The target was an RxLR effector protein from the Patescibacteria group, or possibly one domain of it.

Target sequence: MKLGDFARKHKTLFWSTNAYDQLDERAVVEAVLNYGDWETVKELFSIIGIKRTAEVFREWTRPELSRTNYYPKITHYFRLYFDRYAH

Starting minibinder sequence: MSEEEEEEFEELAERIFSMIASEDERLVRRALREAQEAAEAYPDDPEKRREAEKLIGFAEALLEDLEEEAAQ

Folding the sequences together gives this model.
């Protein structure tokens, strides 16, 4: 399944656009980690890989950033999760 | 939906998340039980149910790993 097909399947997470094939990876990861249920998160991992998901997440949650698009609780949990499972 | 219910849910969700983040098997097991109860406590609010179900999934995955680590 490609990212565009995944976004189309989960369109409630991407209500601001119908151009699902043009969504970038950052936008998909942010929406899924913030708003998706656990099964949707696992599905994302199967599509782009947990390692790549962690790279995108870590890039945009670095403490040096003045702001982030991730909720604080989501940031804390996925930092812990990826440290355990995405070396 | 009352403001009291919103505050109760937010406090509950924060406590559940803190127990998960502790990575302590007993606290994570308690967090799983409380998240399951929360998923049923707000029948009129699918957003709260969805949030509680995400906590259930996170707690289940972590608890399984902590149990495996303890068994060595």
């Amino acid at each position: 399944m490609k990212l565009g097909d995944f976004a189309r399947k989960h369109k409630t997470l991407f209500w601001s656009t119908n151009a699902y094939d043009q969504l970038d990876e950052r936008a998909v990861v942010e929406a899924v980690l913030n708003y998706g249920d656990w099964e949707t998160v696992k599905e994302l991992f199967s599509i782009i890989g947990i390692k790549r998901t962690a790279e995108v997440f870590r890039e945009w949650t670095r403490p040096e950033l003045s702001r982030t698009n991730y909720y604080p609780k989501i940031t804390h949990y996925f930092r812990l999760y990826f440290d355990r499972y995405a070396h | 939906m009352s403001e009291e219910e919103e505050e109760e849910f937010e406090e509950l969700a924060e406590r559940i998340f803190s127990m998960i983040a502790s990575e302590d098997e007993r606290l994570v097991r308690r967090a799983l039980r409380e998240a399951q109860e929360a998923a049923e406590a707000y029948p009129d609010d699918p957003e709260k149910r969805r949030e509680a179900e995400k906590l259930i999934g996170f707690a289940e995955a972590l608890l399984e790993d902590l149990e495996e680590e303890a068994a060595q």

All structures and effects on binding described here were computed, not measured.

The replacements F58V, D65E and E69S, all in binder helix 3, loosened the predicted hold on the target relative to the starting design, which remained the incumbent. Neither design could be placed reliably on the target, so contacts offered no explanation.

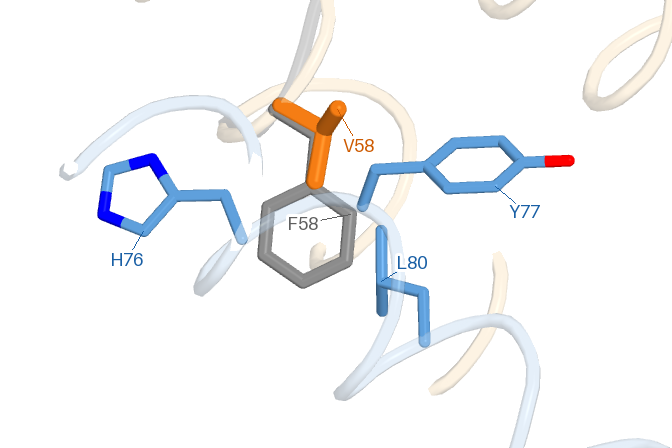
F58V with target His76, Tyr77 and Leu80 (old binder overlaid on the new pose; old side chain gray, new orange, target blue). Here and below, any dashes link polar atoms that lie close in one sampled model; a bond that most other predictions lack is treated as absent in the text.

Combining F17L and A21L in helix 1 with F58Y in helix 3 was predicted to destabilize binding, and the starting design was kept. The binding mode again remained too uncertain to interpret.

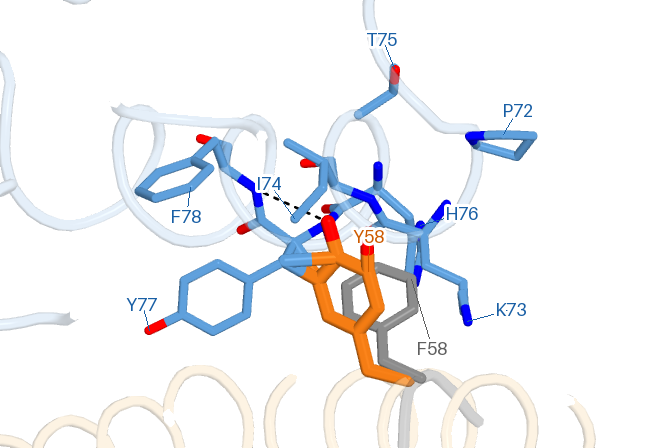
F58Y with target Pro72 through Phe78, the old binder overlaid on the new pose.

Against the incumbent, the A13Q and K54L variant was predicted to bind far more tightly, and both replacements were carried forward. A defined complex emerged: Gln13 in helix 1 lay against target Lys73 and hydrogen-bonded to it, while Leu54 in helix 3 nestled against target Trp38 and Tyr77, its backbone hydrogen-bonding to the latter. Leucine plausibly suited this aromatic surface better than charged lysine, although neither replacement was tested alone.

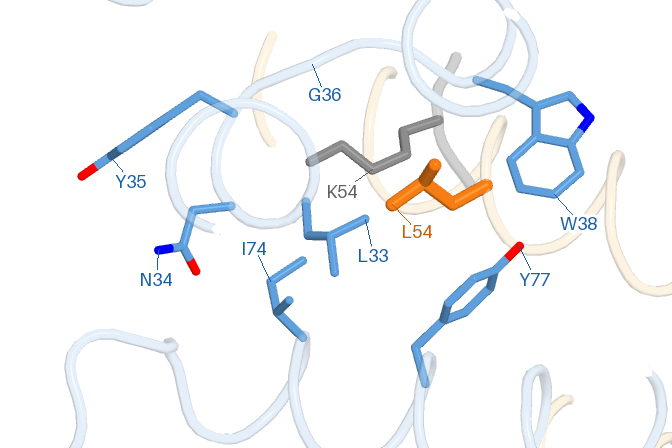
K54L with target Trp38, Ile74, Tyr77 and Leu33 through Gly36.

E53R in helix 3 was judged likely to be detrimental to binding. Either side chain only grazed target Trp38, but the charge reversal came with rearrangements nearby. Binder Leu54 lost its contacts with target Tyr77, binder Gln13 gained a hydrogen bond to that tyrosine, and binder Phe58 traded target Leu80 for Trp38 and Phe78. The penalty may therefore have been indirect.

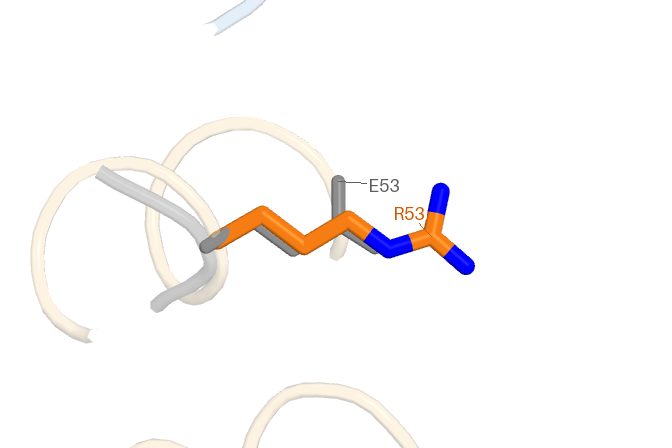
E53R, with no target residue near enough to draw.

The binder with F58Y alone was expected to bind less avidly than the incumbent. The ring stayed among target Tyr77, Leu80, Tyr81 and Tyr85 and added a hydrogen bond to the Leu80 backbone, but binder Leu62 parted from target Arg84. The new bond perhaps failed to repay the cost of fitting a hydroxyl into a largely hydrophobic site.

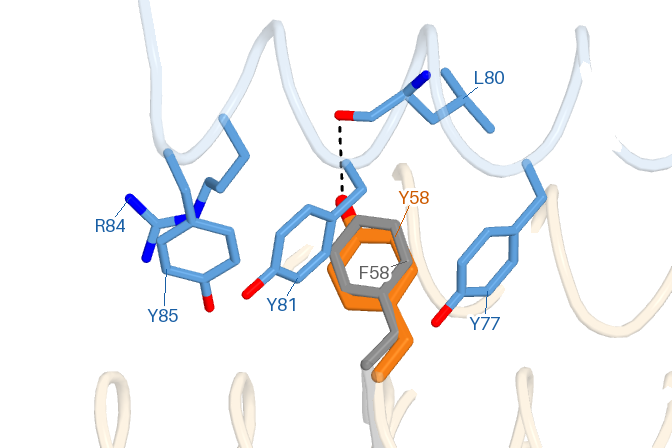
F58Y with target Tyr77, Leu80, Tyr81, Arg84 and Tyr85.

Together, E6D, L12I and A61T tightened the modelled hold, and this variant became the incumbent. In helix 3, Thr61 rested against target Tyr85, which the smaller alanine had scarcely reached, whereas positions 6 and 12 in helix 1 made no lasting target contact. The added packing may have helped, but its share was not isolated. The gain came despite target Lys73 losing its hydrogen bond with binder Gln13 and its salt bridge with binder Glu51.

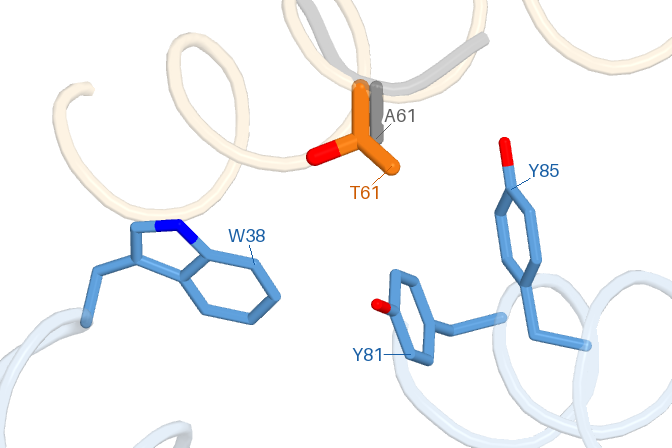
A61T with target Trp38, Tyr81 and Tyr85.

M1G, at the binder's N-terminus, was computed to stabilize binding and was retained. Neither methionine nor glycine engaged the target consistently, so the contacts did not explain the improvement.

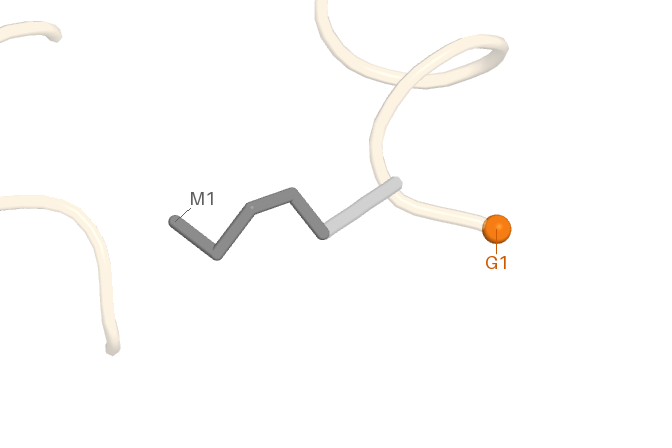
M1G, the old binder overlaid on the new pose, with no target residue near enough to draw.

Compared with the incumbent, the E51Q, G57M and D65I variant bound far more weakly in the prediction, and it no longer had a reliable placement. Isoleucine could not reproduce the hydrogen bond from binder Asp65 to target Tyr85, and methionine added bulk where binder Gly57 had skimmed target Trp38. Binder Glu51 had only brushed target Lys73. Any of these helix 3 changes could have contributed.

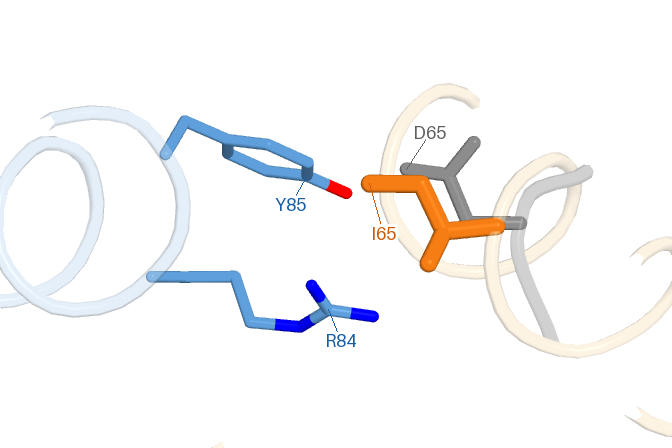
D65I with target Arg84 and Tyr85, the variant overlaid on the earlier design's pose.

Q13A, K48R and T61N were together predicted to be strongly detrimental to binding. Binder Ala13 gave up the contact with target Lys73, while binder position 48 stayed out of the interface. Binder Asn61 exchanged threonine's packing for a hydrogen bond to target Tyr81 and another, through its backbone, to Tyr85. Binder Leu54 also disengaged from target Tyr77, suggesting that the new polar contacts did not compensate for the lost packing.

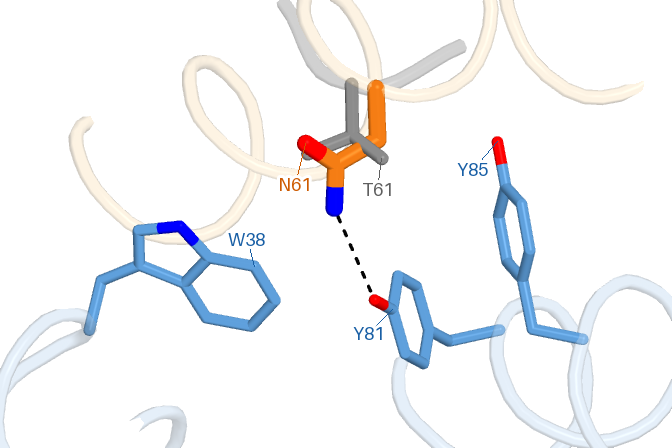
T61N with target Trp38, Tyr81 and Tyr85.

With R50K, E51D and E53Y in helix 3, the binder was expected to bind much less avidly. Binder Arg50 had hydrogen-bonded to the target backbone at Leu33, Asn34, Tyr35 and Gly36, whereas lysine merely leaned on Tyr35. The other replaced positions were peripheral before and after. The likeliest inference was that positive charge alone could not stand in for arginine's broad, hydrogen-donating guanidinium group.

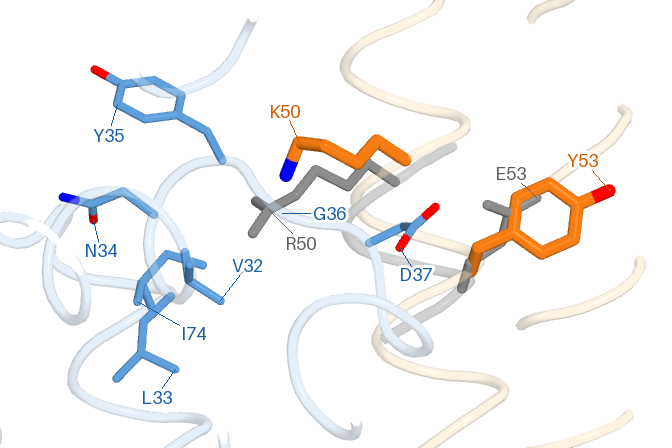
R50K and E53Y with target Val32 through Asp37 and Ile74.

F58M alone left the predicted hold far looser. Methionine still met target Tyr77, Leu80 and Tyr81 but no longer reached Tyr85. A flexible chain, although hydrophobic, apparently filled this tyrosine-lined site less well than a flat phenyl ring.

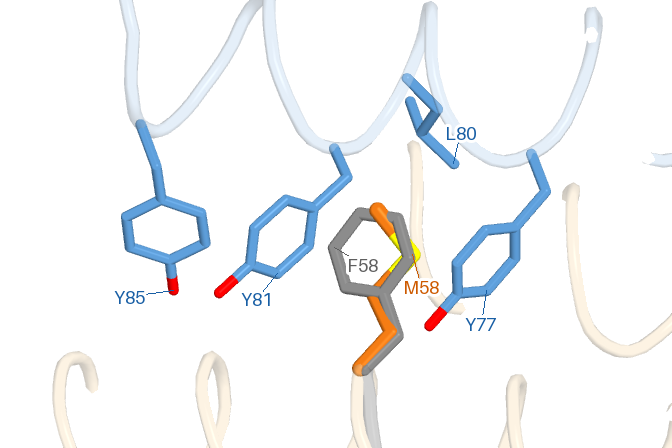
F58M with target Tyr77, Leu80, Tyr81 and Tyr85.

Pairing E11R with F58M was computed to be strongly destabilizing for binding. Position 11 in helix 1 had no persistent target contact with either charge. Binder Met58 kept target Tyr77 but shifted from Leu80, Tyr81 and Tyr85 toward Trp38 and Phe78, and binder Leu54 and Leu62 lost their backbone hydrogen bonds to the target. F58M was probably sufficient to explain the decline.

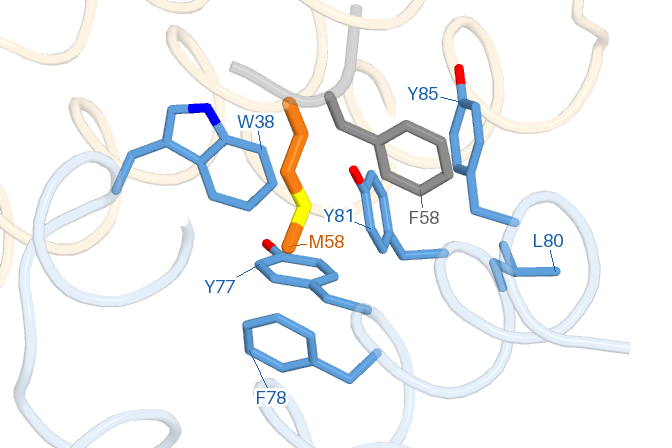
F58M with target Trp38, Tyr77, Phe78, Leu80, Tyr81 and Tyr85.

Set against the incumbent, the Q13A, F17E and L54Q variant was a far weaker predicted binder. Phe17 in helix 1 had covered target His76, Tyr77 and Leu80, which glutamate hardly reached. Binder Gln54 kept target Tyr77 but lost Trp38, and binder Ala13 left the interface. Placing polar groups on these largely hydrophobic surfaces was a plausible cause, though the individual effects were unresolved.

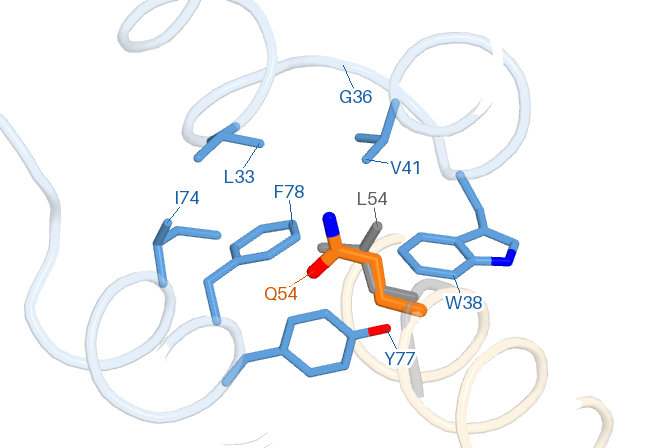
L54Q with target residues including Trp38, Val41, Ile74, Tyr77 and Phe78.

A41E with F58M was predicted to be highly detrimental to binding. Position 41 in helix 2 did not engage the target before or after. Binder Met58 contacted target Trp38, Tyr77, Phe78 and Tyr81 but lacked Leu80 and, as in each earlier methionine variant, Tyr85, again pointing to the missing phenyl ring.

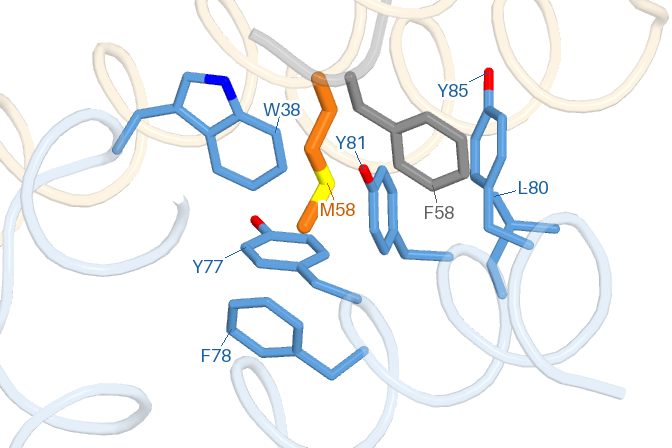
F58M amid target Trp38, Tyr77, Phe78, Leu80, Tyr81 and Tyr85.

The binder carrying Q13I was expected to bind less avidly. The shorter, branched isoleucine lost contact with target Lys73, and the backbone of binder Leu62 lost its hydrogen bond to target Tyr85, although binder Glu51 regained its salt bridge to Lys73. Glutamine's reach and polarity seemed better matched to that lysine.

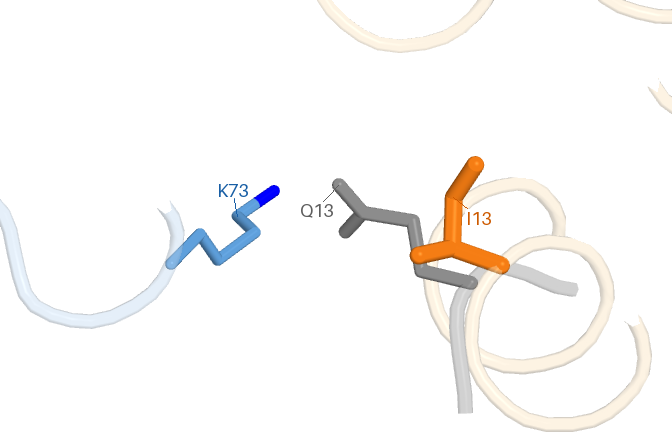
Q13I with target Lys73.

R50S and L55N greatly loosened the computed hold, and no dependable binding mode remained. Serine was presumably too short to reproduce the bonds from binder Arg50 to the target backbone, while asparagine put a polar amide where Leu55 in helix 3 had rested on target Tyr77.

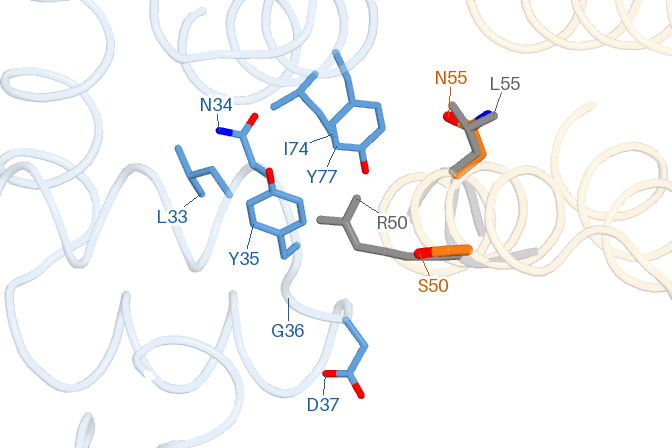
R50S and L55N with target Leu33 through Asp37, Ile74 and Tyr77.

For F17W, R50W and D65F, the prediction was a large destabilization of binding, with the binder's placement again uncertain. The replacements enlarged the ring facing target His76, Tyr77 and Leu80 and removed the hydrogen-bonding groups of binder Arg50 and Asp65. Extra aromatic bulk appeared to be a poor substitute for those polar contacts, even on this aromatic-rich target.

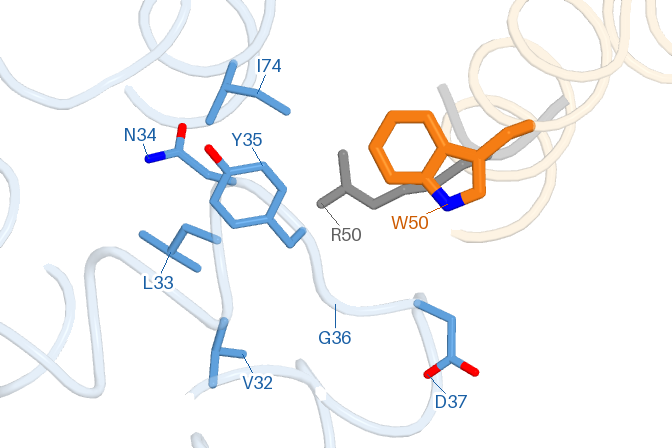
R50W with target Val32 through Asp37 and Ile74.

The E53M variant and the incumbent were predicted to bind about equally, and the incumbent was kept. Like glutamate, methionine only skirted target Trp38, consistent with a peripheral position. Binder Arg50 lost its hydrogen bonds to the backbone of target Leu33 and Tyr35 without evident cost, while keeping those to Asn34 and Gly36.

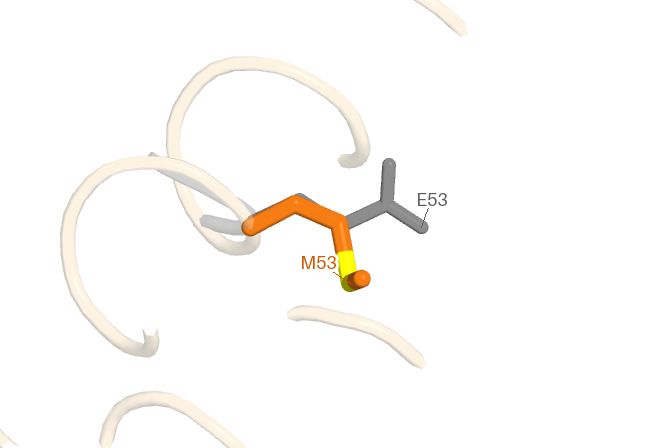
E53M, with no target residue close enough to show.

L62V in helix 3 was expected to be strongly detrimental to binding. Valine contacted target Arg84 and Tyr85, but the backbone hydrogen bond to Tyr85 disappeared. Target Arg84 gained packing with binder Glu23 yet lost its salt bridge to binder Glu69, and binder Gln13 and Arg50 lost packing against target Lys73 and Gly36, respectively. The shorter, β-branched residue may have altered how the whole helix sat.

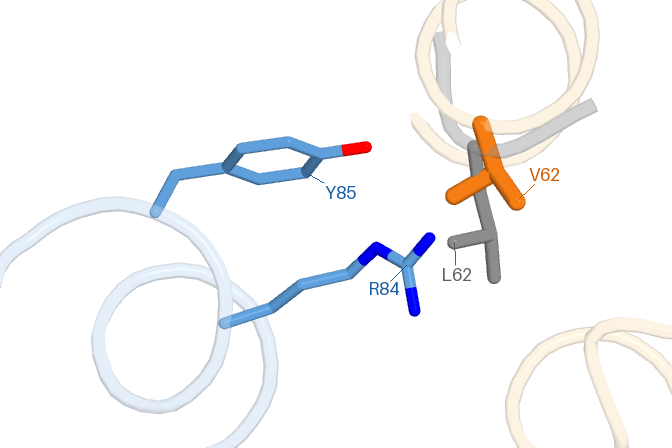
L62V with target Arg84 and Tyr85.

The best design overall carried M1G, E6D, L12I, A13Q, K54L and A61T. It had a confidently modelled interface and was predicted to bind far better than the starting design.

Final sequence: GSEEEDEEFEEIQERIFSMIASEDERLVRRALREAQEAAEAYPDDPEKRREAELLIGFAETLLEDLEEEAAQ

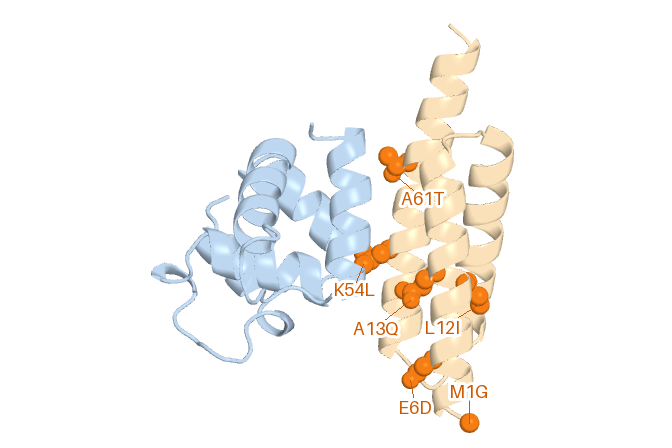
The final complex, with the target pale blue, the binder pale orange and side chains differing from the start as orange spheres.

Overall, the predictions favored a hydrophobic center flanked by polar contacts, presented mainly by binder helix 3. At the center, binder Phe58 lay among target Tyr77, Leu80, Tyr81 and Tyr85, binder Leu54 spanned target Trp38 and Tyr77, and binder Leu55 and Phe17 added further cover for that tyrosine. On one flank, the preferred binder residues were Arg50, bonding to the target backbone from Leu33 to Gly36, and the long, polar Gln13 beside target Lys73. On the other, binder Thr61, Leu62 and Asp65 engaged target Tyr85, while the acidic binder residues Glu23 and Glu69 paired with target Arg84.

As single replacements in the binder, the predictions disfavored methionine or tyrosine at 58, valine at 62, isoleucine at 13 and arginine at 53. Less certainly, because the changes came in combination, they also argued against polar residues at 17, 54 or 55, asparagine at 61, hydrophobic residues at 65 and giving up arginine at 50.